Side-chain changes in a nanobody against a bacterial histidine kinase

The starting design is a nanobody modelled against loops and helices of a bacterial histidine kinase, making contact through CDR2, CDR3 and its framework. Structures and effects on binding are all computed here, and none is measured.

Target: MVQNHAIRLLVEDPSVLASLQFSLSIEGFDVVDHGLAALIIDEQYRGDGAQALEDLRAQGNCAPVVFLATHPNRRLRNRLAISRAILVEKPLMGDEIGRALGDFHNPIKAA

Starting nanobody: EVQLVESGGGVVQPGGSLRLSCVASRIIVSNVAMAWYRQTPGNQRDWLATISRNGRTYYADSVKGRFTVSRDNAKNTVYLQMNSLRPEDTALYYCRDHRDNYWGQGTLVTVSS

Co-folded model of the target and the binder:
């Protein structure tokens, strides 16, 4: 079975990055900086995380994506739905990331 | 309808500097995120730098500390200052309007002795 606990963090803010690395490590995810992995993308990534996601999808990257945003508007929600990303609103609560990633692991059973 | 025109490319020796310009028409550069990309033959366009609506800047690791993105709102122009140029910086450089997804035609930078 291919490793499906690998995650790449596409996050600019160092404090958000450090917090995610710590919490994901505790939950048993393997944070990697390359290779085949699910992605966590922050809205500020590269100054425009939604565009970065859309570019990845246009290039054929089909990885599961959890997208982090504060106060997402309707336009952003629509863009994320089209790009097949699960939106998680900041500030992060409990196991929201882990639950979102679990849904990708079993996509047929996810809502 | 939106037009982005890059200029300032040319031939420069390793260690040299160039400043690229992206003049926009039919948009206001401070109202959108503007970005610079580059492309080498046979490869996808690589993101380099973004200047957001509020003026905050972001850089790819490969150019951080060497390249600076800025804008002049009065001239409706975005700049890319490139210092300490290396042969691997040789590429066609594009600017992009992230809101409306428009690209310029590109300007060629060649770093060679």

Numbering is sequential along each chain, and every change is in the nanobody. Its W47, T50 and Y58 lie against a target loop containing R46 and G47, while its R96 and H98 meet the target's D48, Q51 and D55. From the framework, Y37 hydrogen-bonds to target D55, and the nanobody's Q44 to target Q59. Each variant is made from, and compared with, the best design so far, the incumbent.

The first variant is Y to R at position 58, in CDR2. The tyrosine packs against target E12, R46 and G47 and hydrogen-bonds to target Q44. Computed binding goes down sharply, and no reliable pose emerges. Arginine probably replaces the flat ring poorly and brings positive charge near target R46.

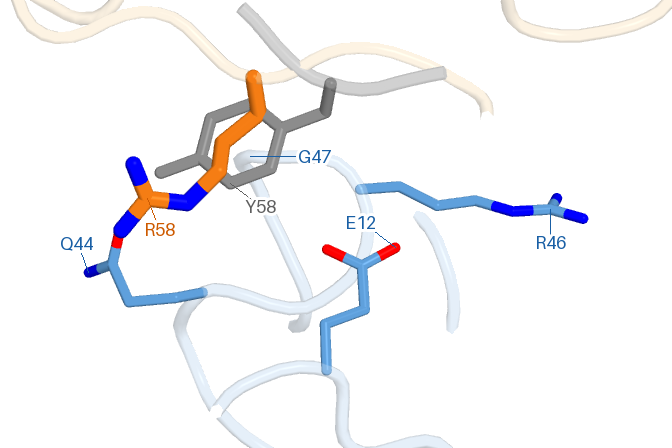
Y to R at position 58 by target E12, Q44, R46 and G47, with the old side chain gray, the new orange and the target blue. These views use one predicted model apiece and draw its polar contacts as dashes; the text goes by what most predictions agree on, which may be fewer bonds.

Next is R to K at position 96, in CDR3, where arginine rests on target Q51 and forms a salt bridge with D55. The variant underperforms in silico and cannot be placed confidently. Lysine keeps the charge, so arginine's reach and broad guanidinium group seem to matter.

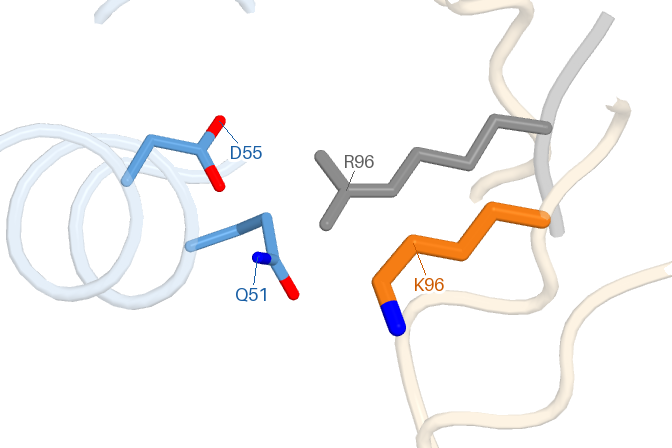
R to K at position 96, with target Q51 and D55.

Y to G at position 58 removes the side chain that covers target E12, R46 and G47. The calculation strongly disfavors it and finds no dependable pose, presumably because glycine leaves that surface uncovered.

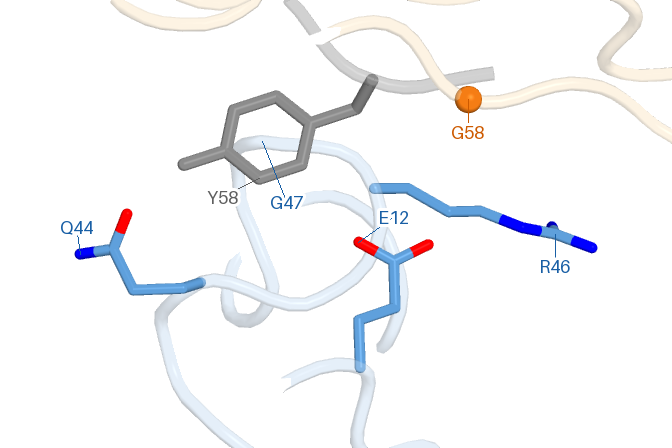
Y to G at position 58, with target E12, Q44, R46 and G47.

One variant combines T to E at position 50, Y to N at position 58 and R to Y at position 96. T50, in CDR2, hydrogen-bonds to the backbone of target R46 and sits against G47; the other two supply the ring and salt bridge. The result is far inferior by the score, with an uncertain pose and no way to apportion blame.

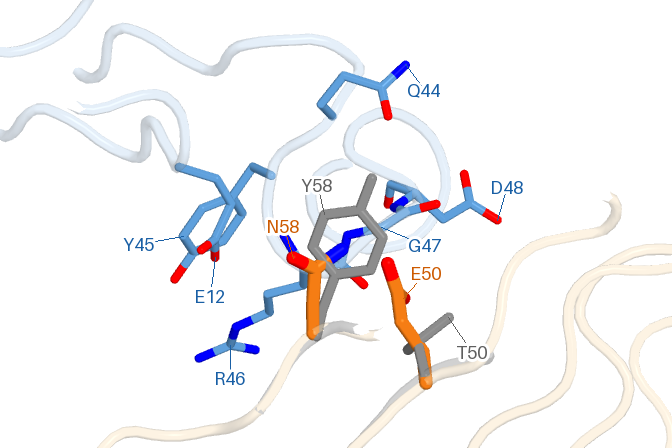
The changes at positions 50 and 58, laid onto the earlier pose, with target E12, Q44, Y45, R46, G47 and D48.

Another takes T to S at position 50, R to Y at position 96 and H to L at position 98. Besides the threonine and arginine contacts, this involves H98, which hydrogen-bonds to target D48 and leans on Q51. By the model, it is much less likely to bind, and its placement is unresolved. Losing both CDR3 partners of the target's aspartates is a plausible cause.

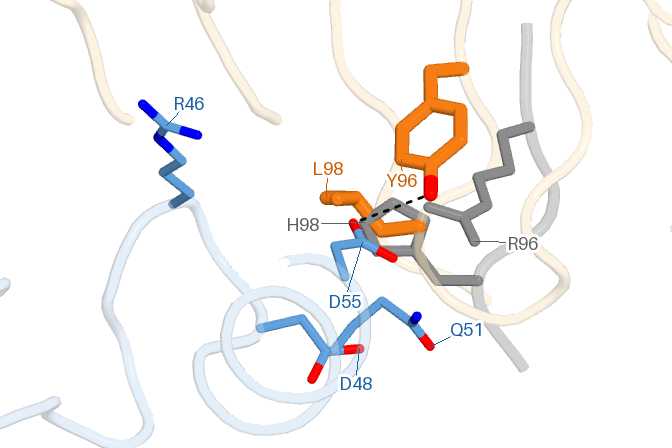
H to L at position 98 and R to Y at position 96, with target R46, D48, Q51 and D55.

R to G at position 99 changes a CDR3 residue that only grazes target R75. Computed binding goes up, and this becomes the incumbent. The glycine backbone now hydrogen-bonds to R75, which lies in a helix. Shedding a bulky, like-charged side chain may let the loop approach.

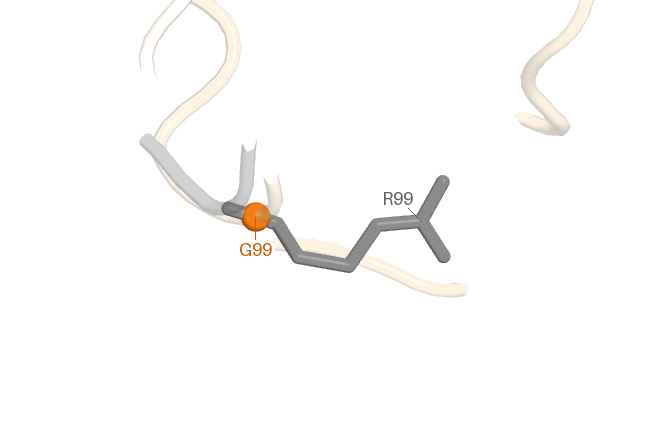
R to G at position 99, with no target residue close enough to draw.

In CDR1 come I to T at position 28, V to A at position 32 and A to P at position 33. The first two have no lasting target contact, and A33 just brushes target D48. The variant outperforms in silico, and all three changes are carried forward. P33 packs against D48, while T28 and A32 still make no steady contact. Proline may add surface and stiffen the loop, but its contribution is not isolated.

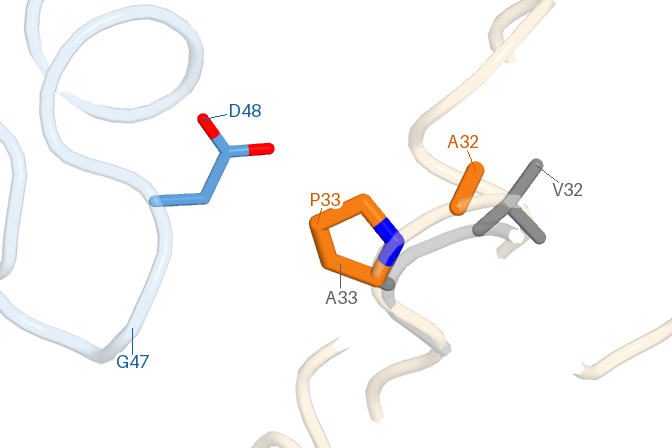
A to P at position 33 and V to A at position 32, with target G47 and D48.

The next variant has R to N at position 56, R to Y at position 96 and G to T at position 99. R56, in CDR2, skims target Q44, while R96 and G99 hold target D55 and R75. It is heavily disfavored by the calculation and has no trustworthy pose. The missing salt bridge is one suspect among the three changes.

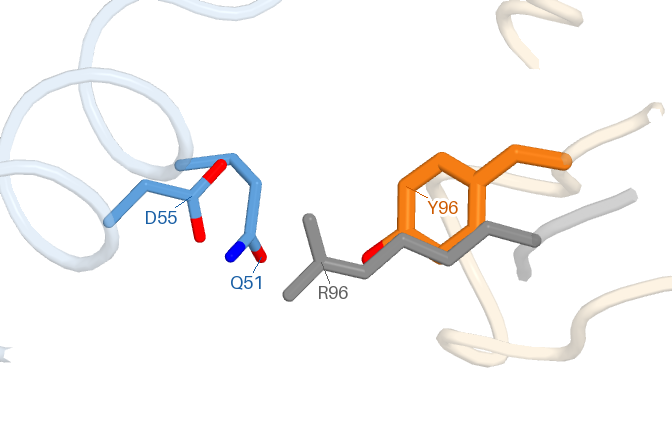
R to Y at position 96, with target Q51 and D55.

G to D at position 99 puts an acid where the backbone bonds to target R75. This is inferior by the score, although the hydrogen bond survives. The contacts do not explain the drop. Since glycine beats both charges here, its small size or flexibility may be what counts.

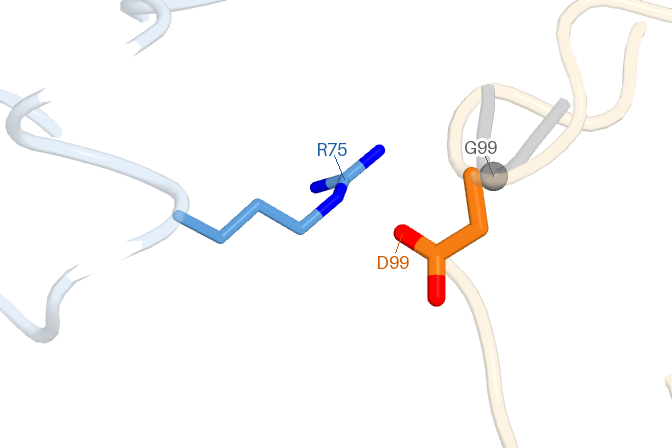
G to D at position 99, with target R75.

R to K at position 96 returns on the present incumbent, where arginine still engages target Q51 and D55. Computed binding falls steeply. Lysine scarcely reaches Q51 and makes no salt bridge. Nanobody Y37 regains a hydrogen bond to D55, but the nanobody's Q44 loses its bond to target Q59, T50 its packing on target G47, and Y58 its bond to target Q44. The arginine appears to steady the whole interface.

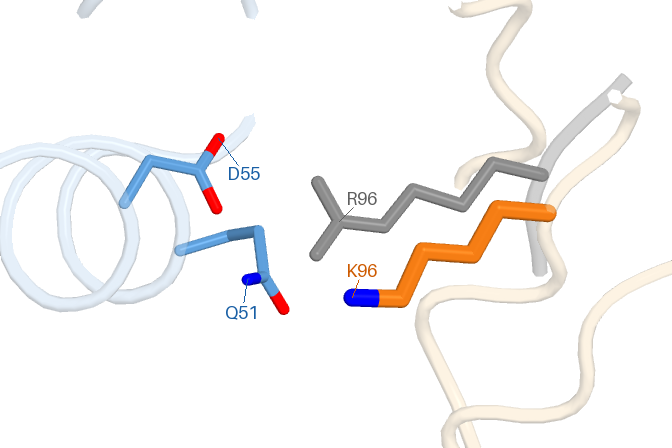
R to K at position 96, with target Q51 and D55.

P to L at position 33, R to I at position 56 and R to E at position 96 together replace residues touching target D48, Q44 and D55, respectively. The variant badly underperforms in silico and yields no convincing pose. Glutamate facing D55 could be enough to explain that.

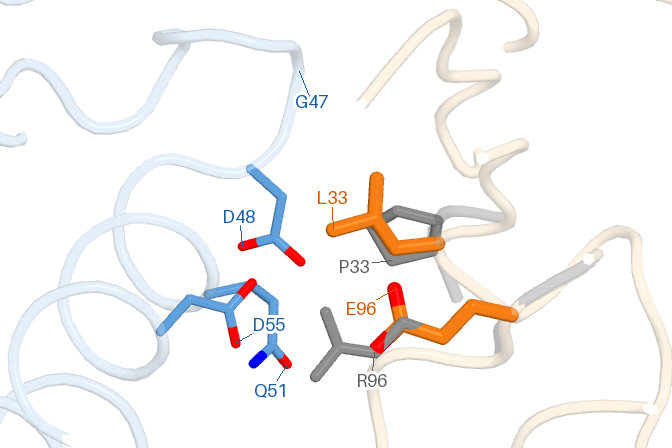
P to L at position 33 and R to E at position 96, laid onto the earlier pose, with target G47, D48, Q51 and D55.

R to E at position 96 alone reverses the charge paired with target D55. The model rates it far less likely to bind and cannot settle on a placement. This change is sufficient by itself, probably because repulsion replaces attraction.

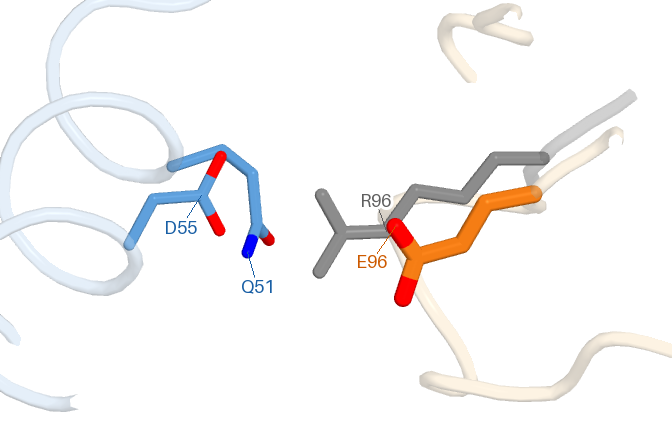
R to E at position 96, with target Q51 and D55.

Y to F at position 58 removes the hydroxyl from the residue that hydrogen-bonds to target Q44. Computed binding is about unchanged, and the incumbent stays. Phenylalanine loses that bond but still covers target E12, R46 and G47, suggesting that the ring does most of the work.

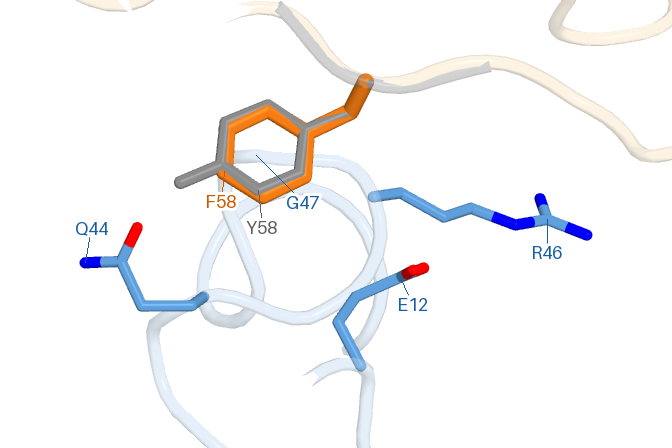
Y to F at position 58, with target E12, Q44, R46 and G47.

T to H at position 50 alters the residue nestled against target G47 and the R46 backbone. It is far inferior by the score, with no well-defined pose. Histidine is probably too bulky for such a close approach to the target's main chain.

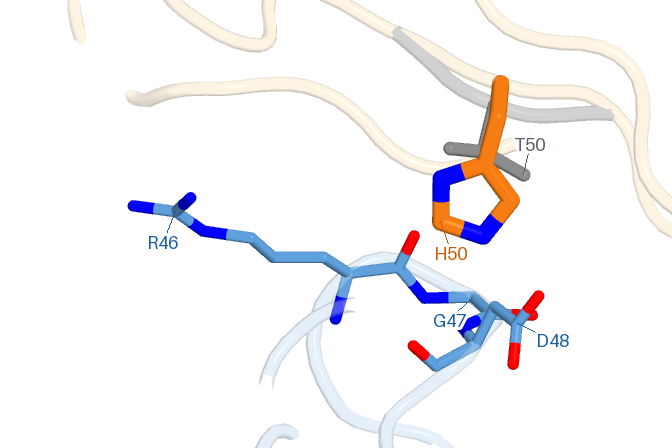
T to H at position 50, laid onto the earlier pose, with target R46, G47 and D48.

Then come R to S at position 56, Y to W at position 58 and R to N at position 96, covering the light touch on target Q44, the ring packing and the salt bridge. The calculation strongly disfavors the combination and leaves its pose uncertain. With R96 also gone, this says little about whether tryptophan fits.

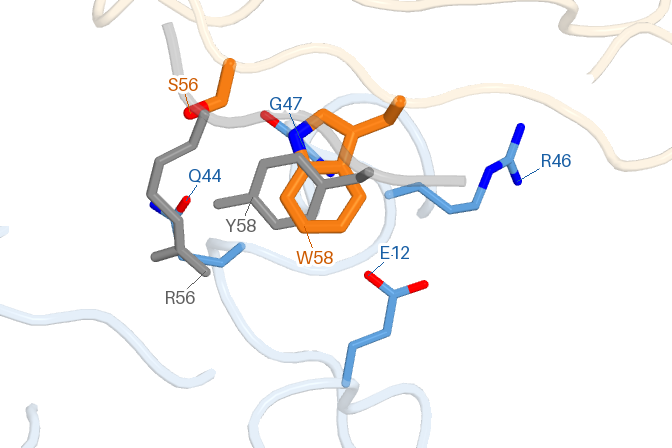
Y to W at position 58 and R to S at position 56, with target E12, Q44, R46 and G47.

R to D at position 96 puts a short acid in place of target D55's partner. Computed binding goes down a long way. Aspartate only grazes target Q51, and although nanobody Y37 now packs against and hydrogen-bonds to D55, the bonds from nanobody Q44 to target Q59 and from Y58 to target Q44 disappear. Both length and charge seem unsuitable.

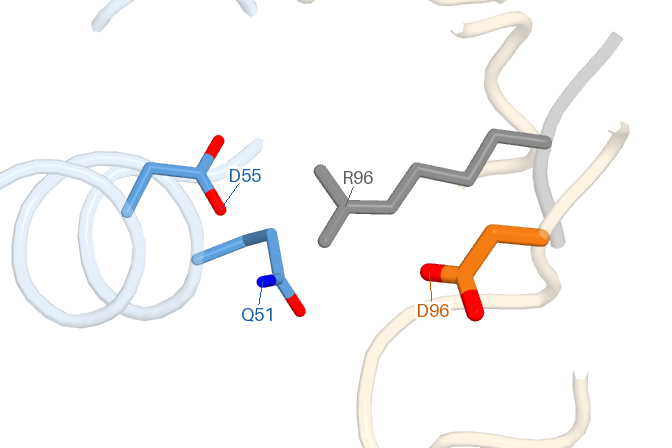
R to D at position 96, with target Q51 and D55.

T to L at position 57 changes a CDR2 residue with no steady target contact. The variant is about level in silico, so the incumbent stays. Leucine makes no lasting contact either, which likely explains the indifference.

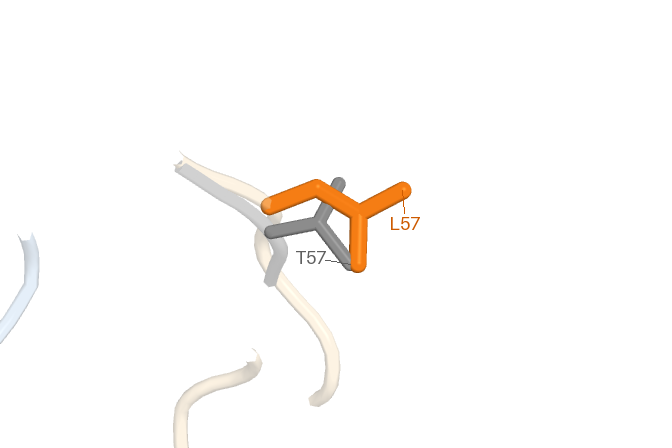
T to L at position 57, with no target residue close enough to draw.

The best design overall carries T28, A32, P33 and G99. It is far superior to the start by the score, and its predicted interface is moderately confident.

Final nanobody: EVQLVESGGGVVQPGGSLRLSCVASRITVSNAPMAWYRQTPGNQRDWLATISRNGRTYYADSVKGRFTVSRDNAKNTVYLQMNSLRPEDTALYYCRDHGDNYWGQGTLVTVSS

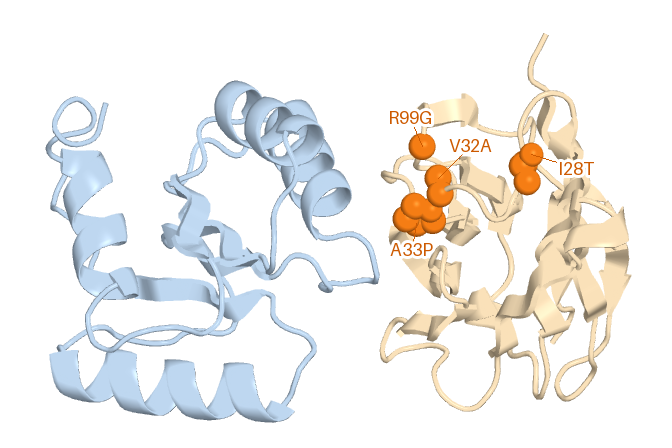
The final complex, target pale blue and nanobody pale orange, with side chains that differ from the start as orange spheres.

For this target, the predictions favor arginine at nanobody position 96 against target Q51 and D55, a tyrosine or phenylalanine ring at 58 over target E12, R46 and G47, and a compact threonine at 50 beside the target backbone. They favor glycine at 99 near target R75, and proline at 33 on target D48 as part of the CDR1 trio. The nanobody's Q44, W47 and H98 also make contact, but none is tested alone. The calculations argue against lysine or acids at 96, arginine or glycine at 58, histidine's bulk at 50, and either charge at 99.